A lone tryptophan stands among the aliphatic, polar and charged side chains of a mostly helical site on the target, Mob1/phocein from Pyronemataceae. The binder is a three-helix minibinder of 64 residues. All structures and binding outcomes described here are computed, and none has been checked by experiment.

Target sequence: MTSFINTIHQKSRPFKPKNSRGTSSYQLRQYAEQTLGSGSLRKVVKLPEGEDLDEWLAVNVVDFYNQINLLYGSITEFCSPTTCPEMKATDEFEYLWQDNNKYKRPTKMPAPEYIEHLMAWVQSNIDNEAVFPSRIGVHFPKNFQATVRQLVKRLFRVYAHIYCHHYPVIVALGLDPHMNTSFKHYVLFIKEFNLESGRDFYGPLSDMVDTILKTDN

Starting binder, which serves as the first lead: MNPIARSIFKDPGDFKRFEELKEKFSRMYREFEESGDNTLEAFREIEKVFYAELGHLLEVMRRR

Backbone model:
Amino acid sequence: MTSFINTIHQKSRPFKPKNSRGTSSYQLRQYAEQTLGSGSLRKVVKLPEGEDLDEWLAVNVVDFYNQINLLYGSITEFCSPTTCPEMKATDEFEYLWQDNNKYKRPTKMPAPEYIEHLMAWVQSNIDNEAVFPSRIGVHFPKNFQATVRQLVKRLFRVYAHIYCHHYPVIVALGLDPHMNTSFKHYVLFIKEFNLESGRDFYGPLSDMVDTILKTDN
Amino acid sequence: MNPIARSIFKDPGDFKRFEELKEKFSRMYREFEESGDNTLEAFREIEKVFYAELGHLLEVMRRR
Repeated sequence: MTSFINTIHQKSRPFKPKNSRGTSSYQLRQYAEQTLGSGSLRKVVKLPEGEDLDEWLAVNVVDFYNQINLLYGSITEFCSPTTCPEMKATDEFEYLWQDNNKYKRPTKMPAPEYIEHLMAWVQSNIDNEAVFPSRIGVHFPKNFQATVRQLVKRLFRVYAHIYCHHYPVIVALGLDPHMNTSFKHYVLFIKEFNLESGRDFYGPLSDMVDTILKTDN
Repeated sequence: MNPIARSIFKDPGDFKRFEELKEKFSRMYREFEESGDNTLEAFREIEKVFYAELGHLLEVMRRR
């Protein structure tokens, strides 16, 4: 579980793709159509009969964290402070980092630094037995679902950044069906359990998400 | 091998392993759909195999 953080943080020589500028909303809508198969992911996200909801949410959050970590890890050479001096989805949609420690105020930083803090924060929650209990018979905290909403909101930003700034790299590696399947699964999971929080959860990817929800039926 | 792949895969053997991994996963996913057994457990197993092997490959490449 924890070895994936090291893959994300592996620094190598930056490569400047010809068009590292953000991708338009129209282009984003088209990216998610290529997946690995015709199966319905709605069936996969459903809470299995007799299973605990909090445990199901925990299992899926860990799975998505691992998938996001490895998808980003495969393209970290192309995400540098030079190519991505700000953490953005589309060029007009920037994310600022805030935590309870060093960055108590919303803080601008390059995308790789932002994603490093984000993934470390997610890992710290997953590794915390008070938040993600692993012992049989230990109940999840009462605020667990609120924590899940915060985790999924931030993890969404990593998908948003990759789609908007690194999708040509994903395609060149042939990882687009894998990433699109992962993201489609992620969106359906969020919808199934009402994990959207706050206003404008999907931000500039809202049209892409709407397209995914219409075509997976 | 395209310029992006050359930048990532310094060793041609690593690129070959990466291509083989994608082919293995595509075959597993096809068999999953054709079996008609679309359970979560089956889907998660296929995803785990792909991402675990991808993670291992990336780790090996980092240590070269």

The first candidate carries S7Y in helix 1, where the serine hydrogen-bonds to target Glu77. The mutation is predicted to weaken binding, and the starting design remains the current lead. The variant cannot be placed reliably on the target, possibly because a rigid aromatic ring is hard to accommodate here.

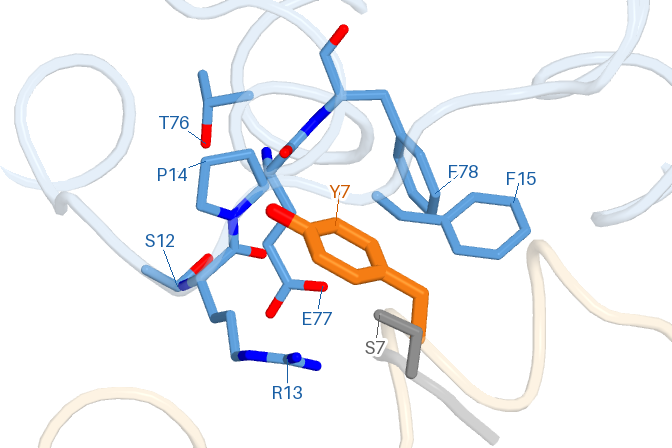
S7Y is overlaid on the earlier pose near target Phe15, Glu77 and Phe78, with the old side chain gray, the new one orange and target residues blue. The close-ups each come from a single predicted structure, whose polar contacts are dashed; the description keeps to bonds found in a majority of the models.

D37E lengthens a binder loop aspartate that has no consistent contact with the target. This candidate is predicted to bind better and becomes the current lead. The glutamate also finds no lasting partner, and although the binder shifts position, the contacts do not explain the gain.

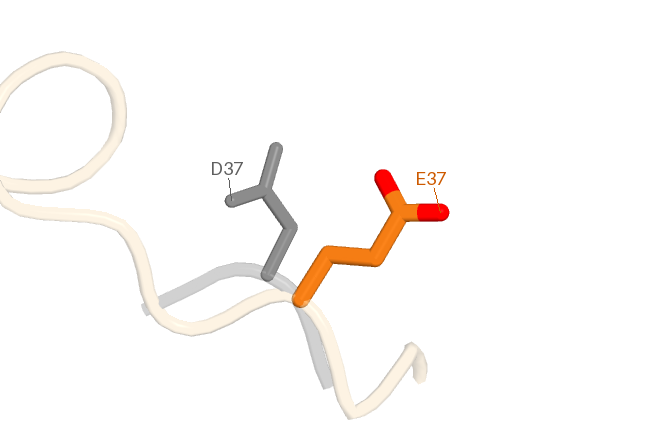
D37E is shown with no target residue near enough to draw.

In helix 3, F43L replaces a ring that rests against target Leu41, Val44, Thr181 and His185. It is predicted to diminish binding sharply and is discarded. No dependable pose emerges, which suggests that hydrophobicity alone cannot stand in for the size and flat shape of phenylalanine.

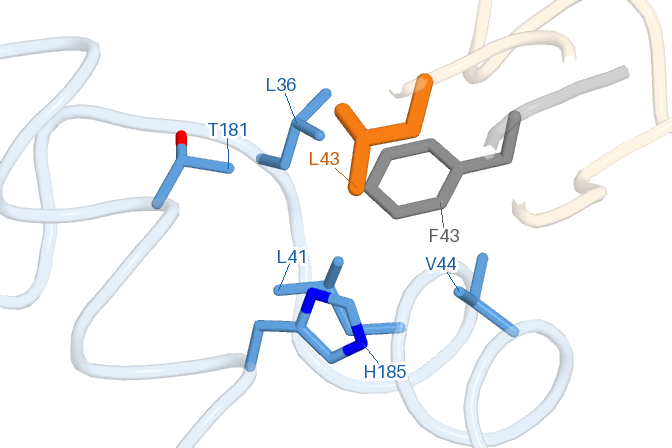
F43L is shown with target Leu36, Leu41, Val44, Thr181 and His185.

I8A trims a helix 1 isoleucine lying against target Phe78 and Leu173. The candidate is predicted to bind far worse, so Ile8 stays. Its placement becomes uncertain, and alanine is probably too short to cover this nonpolar patch.

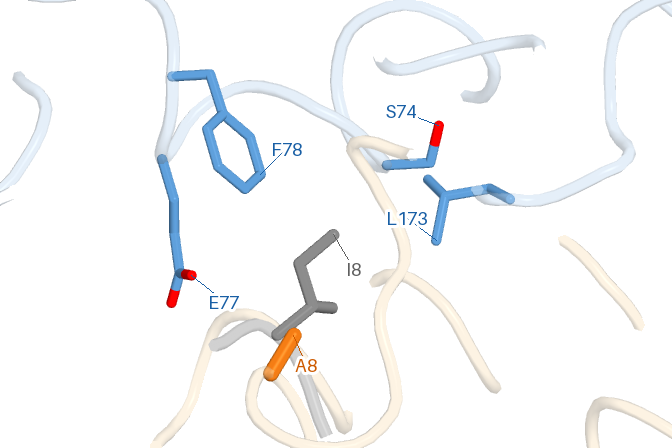
I8A is overlaid on the earlier pose beside target Ser74, Glu77, Phe78 and Leu173.

E47Q neutralizes a helix 3 glutamate that hydrogen-bonds to target Gln67 and His185. The mutation is predicted to improve binding and joins D37E in the current lead. The binder repositions, and the glutamine only grazes target Gln67. Removing a partly buried charge may be worth more than the lost hydrogen bonds.

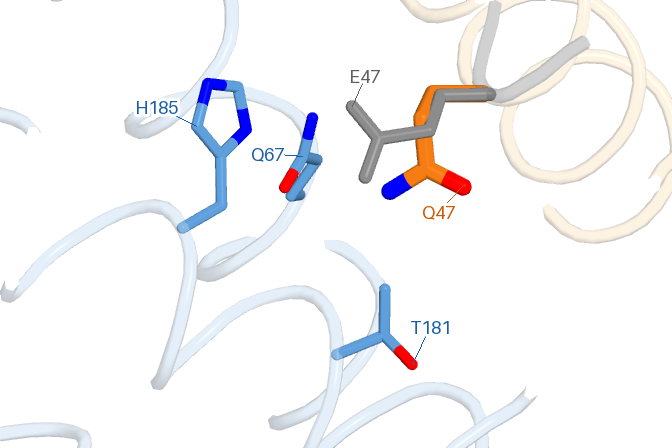
E47Q appears with target Gln67, Thr181 and His185.

E33G removes a helix 2 side chain that lies against target Gly37 and hydrogen-bonds to the backbone of target Ser38 and Gly39. It is predicted to be harmful and is not kept. The pose changes and the glycine has no regular contact with that loop; its flexibility may also loosen the helix.

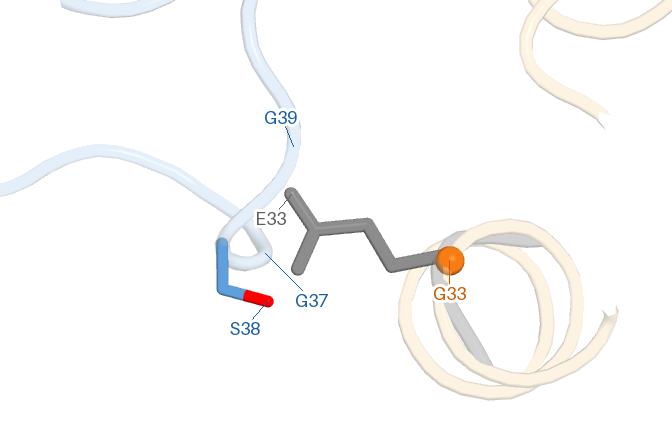
E33G is shown beside target Gly37, Ser38 and Gly39.

Near the binder's amino terminus, N2M replaces an asparagine hydrogen-bonded to the backbone of target Ala172. This is predicted to impair binding severely, and Asn2 is retained. Methionine merely brushes Ala172, the binder moves, and its Ser7 loses the bond to target Glu77. The asparagine's amide probably helps hold helix 1 in register.

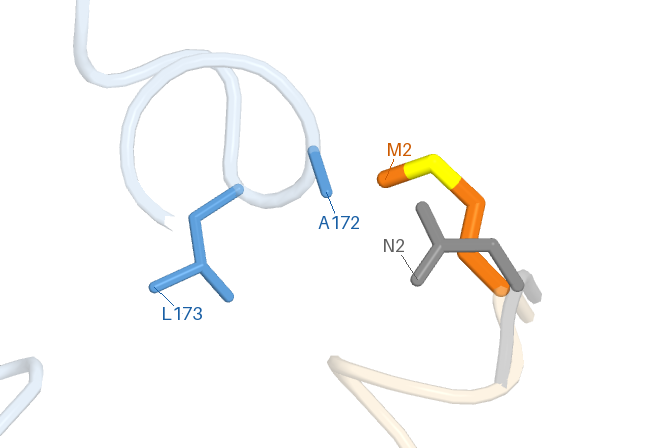
N2M appears next to target Ala172 and Leu173.

E33Q returns to the binder glutamate that engages the target loop from Gly37 to Gly39. The mutation is predicted to leave binding about the same, and the current lead keeps Glu33. In a shifted pose, glutamine touches the loop only lightly. Set beside the glycine result, this suggests that having a helix-compatible side chain matters more than the charge or hydrogen bonds.

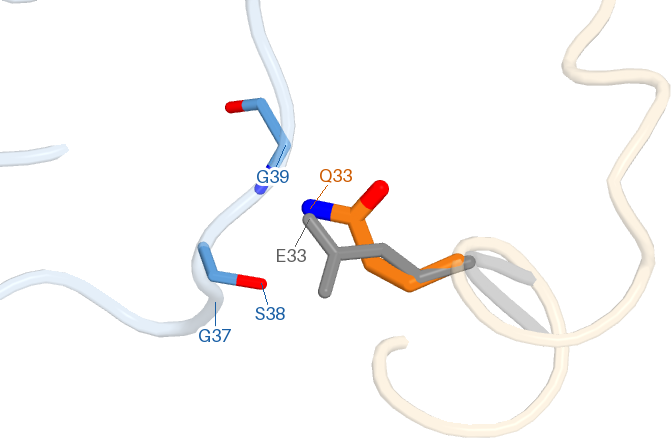
E33Q is shown with target Gly37, Ser38 and Gly39.

S7K puts lysine in place of the serine bonded to target Glu77. It is predicted to boost binding and is carried forward. The lysine gives up that bond and lies against target Phe78. Unlike tyrosine, its flexible chain may adapt to this surface, and its positive charge may suit the nearby Glu77, although no salt bridge is seen.

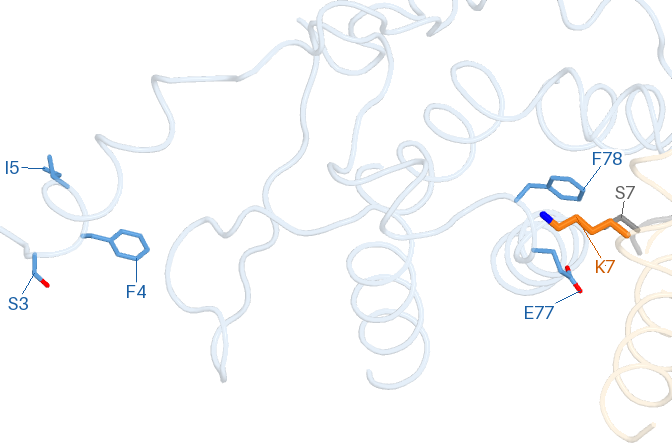
S7K appears with target Ser3, Phe4, Ile5, Glu77 and Phe78.

F43P exchanges the ring contacting target Leu41, Val44, Thr181 and His185 for proline. The candidate is predicted to bind worse and is set aside. Proline reaches only Val44, and other contacts rearrange: binder Leu40, for example, leaves target Pro48 and Trp56 for Lys43. Lost bulk and strain in helix 3 are both plausible causes.

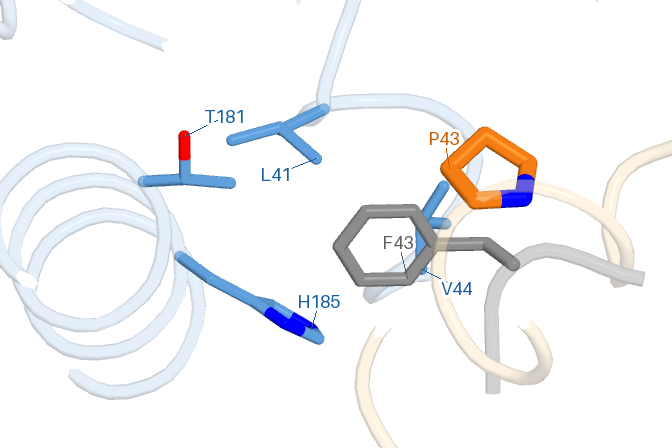
F43P is shown among target Leu41, Val44, Thr181 and His185.

R44L alters a helix 3 arginine that leans on target Trp56 and forms a salt bridge with target Asp63. The mutation is predicted to weaken binding greatly and is dropped. Leucine hardly reaches Asp63 and no longer meets Trp56, so both length and positive charge appear useful here.

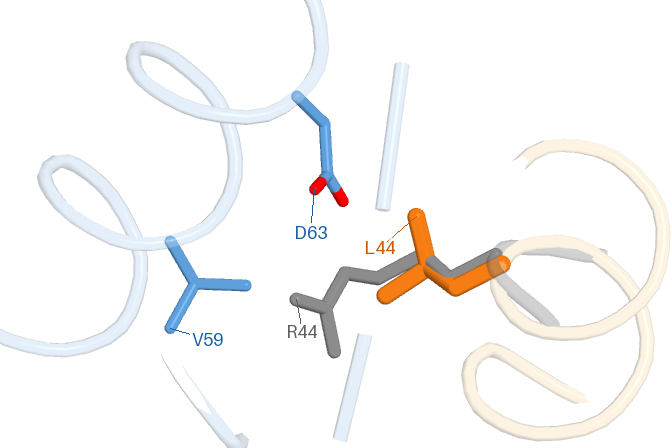
R44L is shown near target Val59 and Asp63, with the old binder overlaid on the new pose.

I4W enlarges a helix 1 residue nestled among target Phe78, Val169, Ala172 and Leu173. It is predicted to be very harmful, leaving the current lead unchanged. Tryptophan keeps these partners except Leu173, while binder Leu54 parts from target Leu70. The indole may be too large to let the helices seat closely.

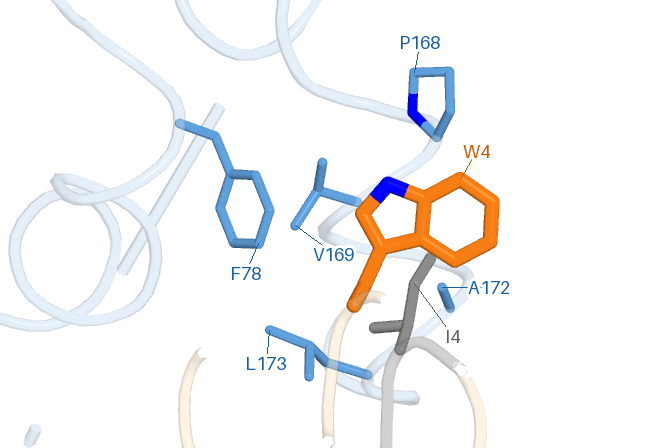
I4W appears with target Phe78, Pro168, Val169, Ala172 and Leu173.

K48L replaces a helix 3 lysine in glancing contact with target Asp63. This mutation is predicted to diminish binding and is not adopted. Leucine makes the same marginal contact, so packing offers no explanation, but a longer-range attraction to the aspartate may be lost.

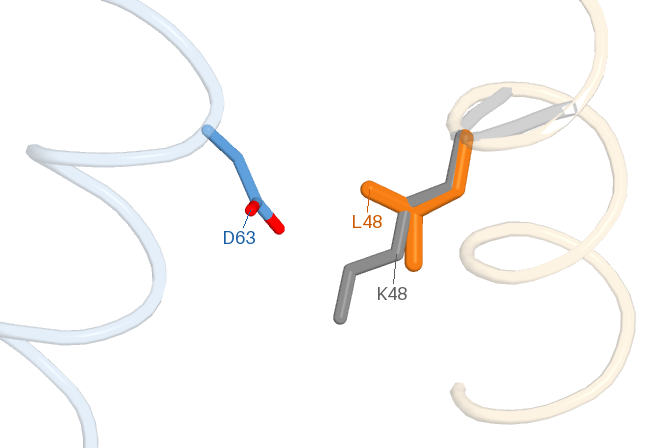
K48L is shown beside target Asp63.

F43N introduces a small amide where the binder's ring meets target Leu41, Val44, Thr181 and His185. The candidate is predicted to bind much worse and is discarded. Asparagine makes no persistent contact, and binder Leu40 loses target Pro48. New interactions elsewhere, including a hydrogen bond from binder Tyr51 to the backbone of target His178, apparently cannot make up for the vacated patch.

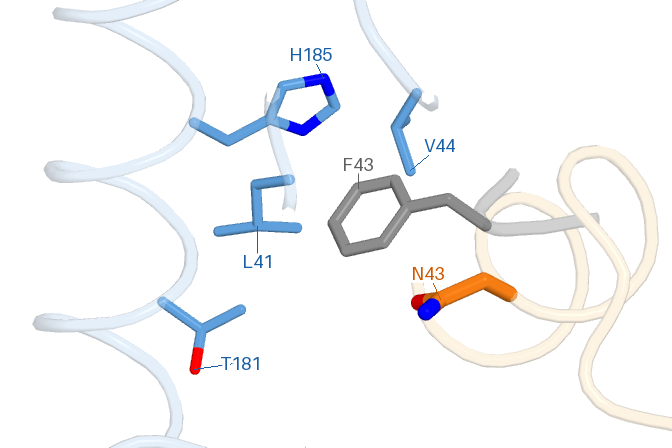
F43N appears with target Leu41, Val44, Thr181 and His185.

F43H offers the phenylalanine's same partners a smaller, more polar ring. It is predicted to impair binding, so Phe43 stays. Histidine contacts only target Val44, and binder Phe25 separates from target Leu36 and His178. Aromatic character alone seems insufficient.

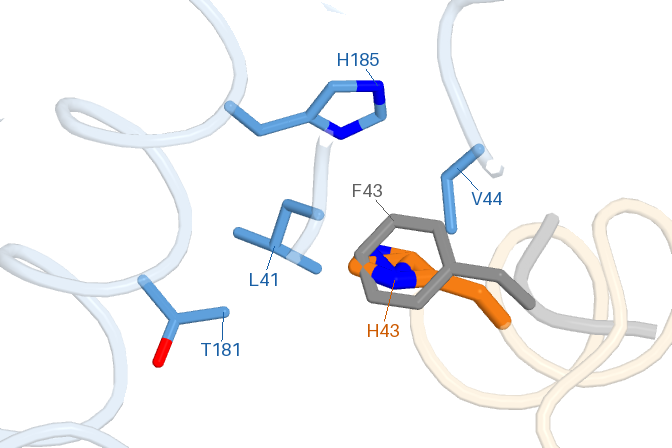
F43H is shown against target Leu41, Val44, Thr181 and His185.

F43D places a carboxylate at the same position, where phenylalanine spans the patch from target Leu41 to His185. The mutation is predicted to weaken binding drastically and is rejected. Only the contact with target Val44 survives, and burying a charge beside it probably adds to the cost of the lost packing.

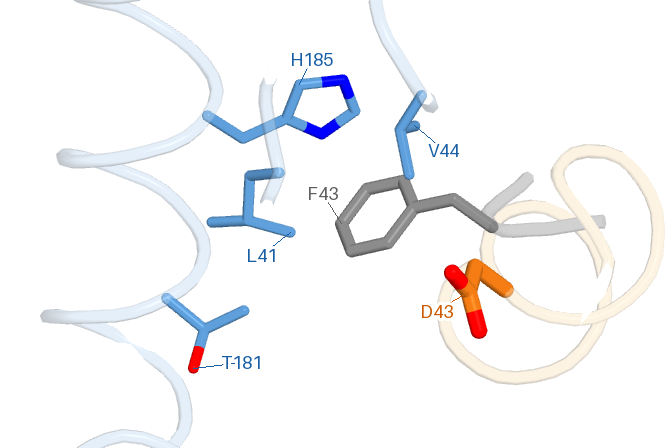
F43D appears among target Leu41, Val44, Thr181 and His185.

E53T changes a helix 3 glutamate with no stable partner on the target. It is predicted to strengthen binding and enters the current lead. Threonine settles against target His178 as the pose adjusts. Binder Lys22 gains contact with target Gly174 and His178, and binder Phe25 with target Pro177. Meanwhile, binder Lys7 and Ile8 leave target Phe78, and Ile8 also leaves target Leu173. The shorter, neutral side chain may allow a closer approach around His178.

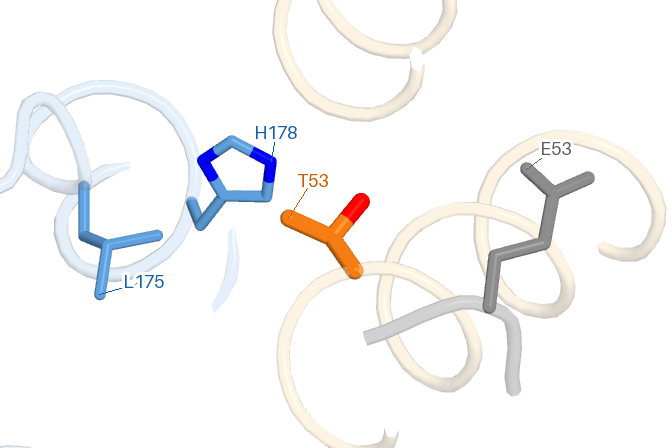
E53T is shown with target Leu175 and His178, with the old binder overlaid on the new pose.

The best design combines D37E, E47Q, S7K and E53T. It is predicted to bind far better than the starting binder, with a confidently modelled interface.

Final sequence: MNPIARKIFKDPGDFKRFEELKEKFSRMYREFEESGENTLEAFREIQKVFYATLGHLLEVMRRR

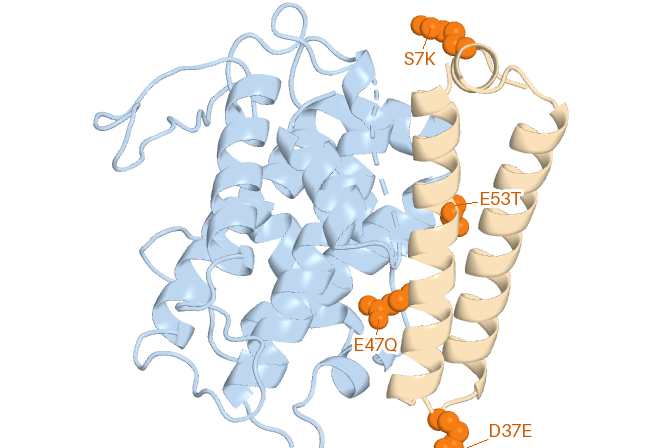
The final complex is shown with the target pale blue, the binder pale orange and the side chains from S7K, D37E, E47Q and E53T as orange spheres.

The predictions favor a binder with closely fitted nonpolar side chains. Binder position 43 prefers phenylalanine against target Leu41, Val44 and His185 over every replacement tried, and position 4 prefers isoleucine to tryptophan against target Phe78, Val169 and Leu173. Binder Phe25, Phe50, Tyr51, Leu54 and Leu58 extend the modelled interface around target Leu70, Leu71 and His178, and binder Leu40 covers target Trp56, although these positions are untested.

Among the binder's polar residues, the predictions favor Asn2 for its bond to the backbone of target Ala172, positive charges at 44 and 48 near target Asp63, lysine at 7, and glutamate or glutamine at 33. Neutral Gln47 and Thr53 are preferred to glutamates, while the benefit of Glu37 is unexplained. Binder Ile8 and Arg44 matter when tested yet make no steady contact in the final model, so a single pose is an incomplete guide to what can be changed. The changes to avoid are a smaller or polar side chain at 43, large aromatics at 4 or 7, methionine at 2, truncation at 8 or 33, and leucine in place of the basic residues at 44 and 48.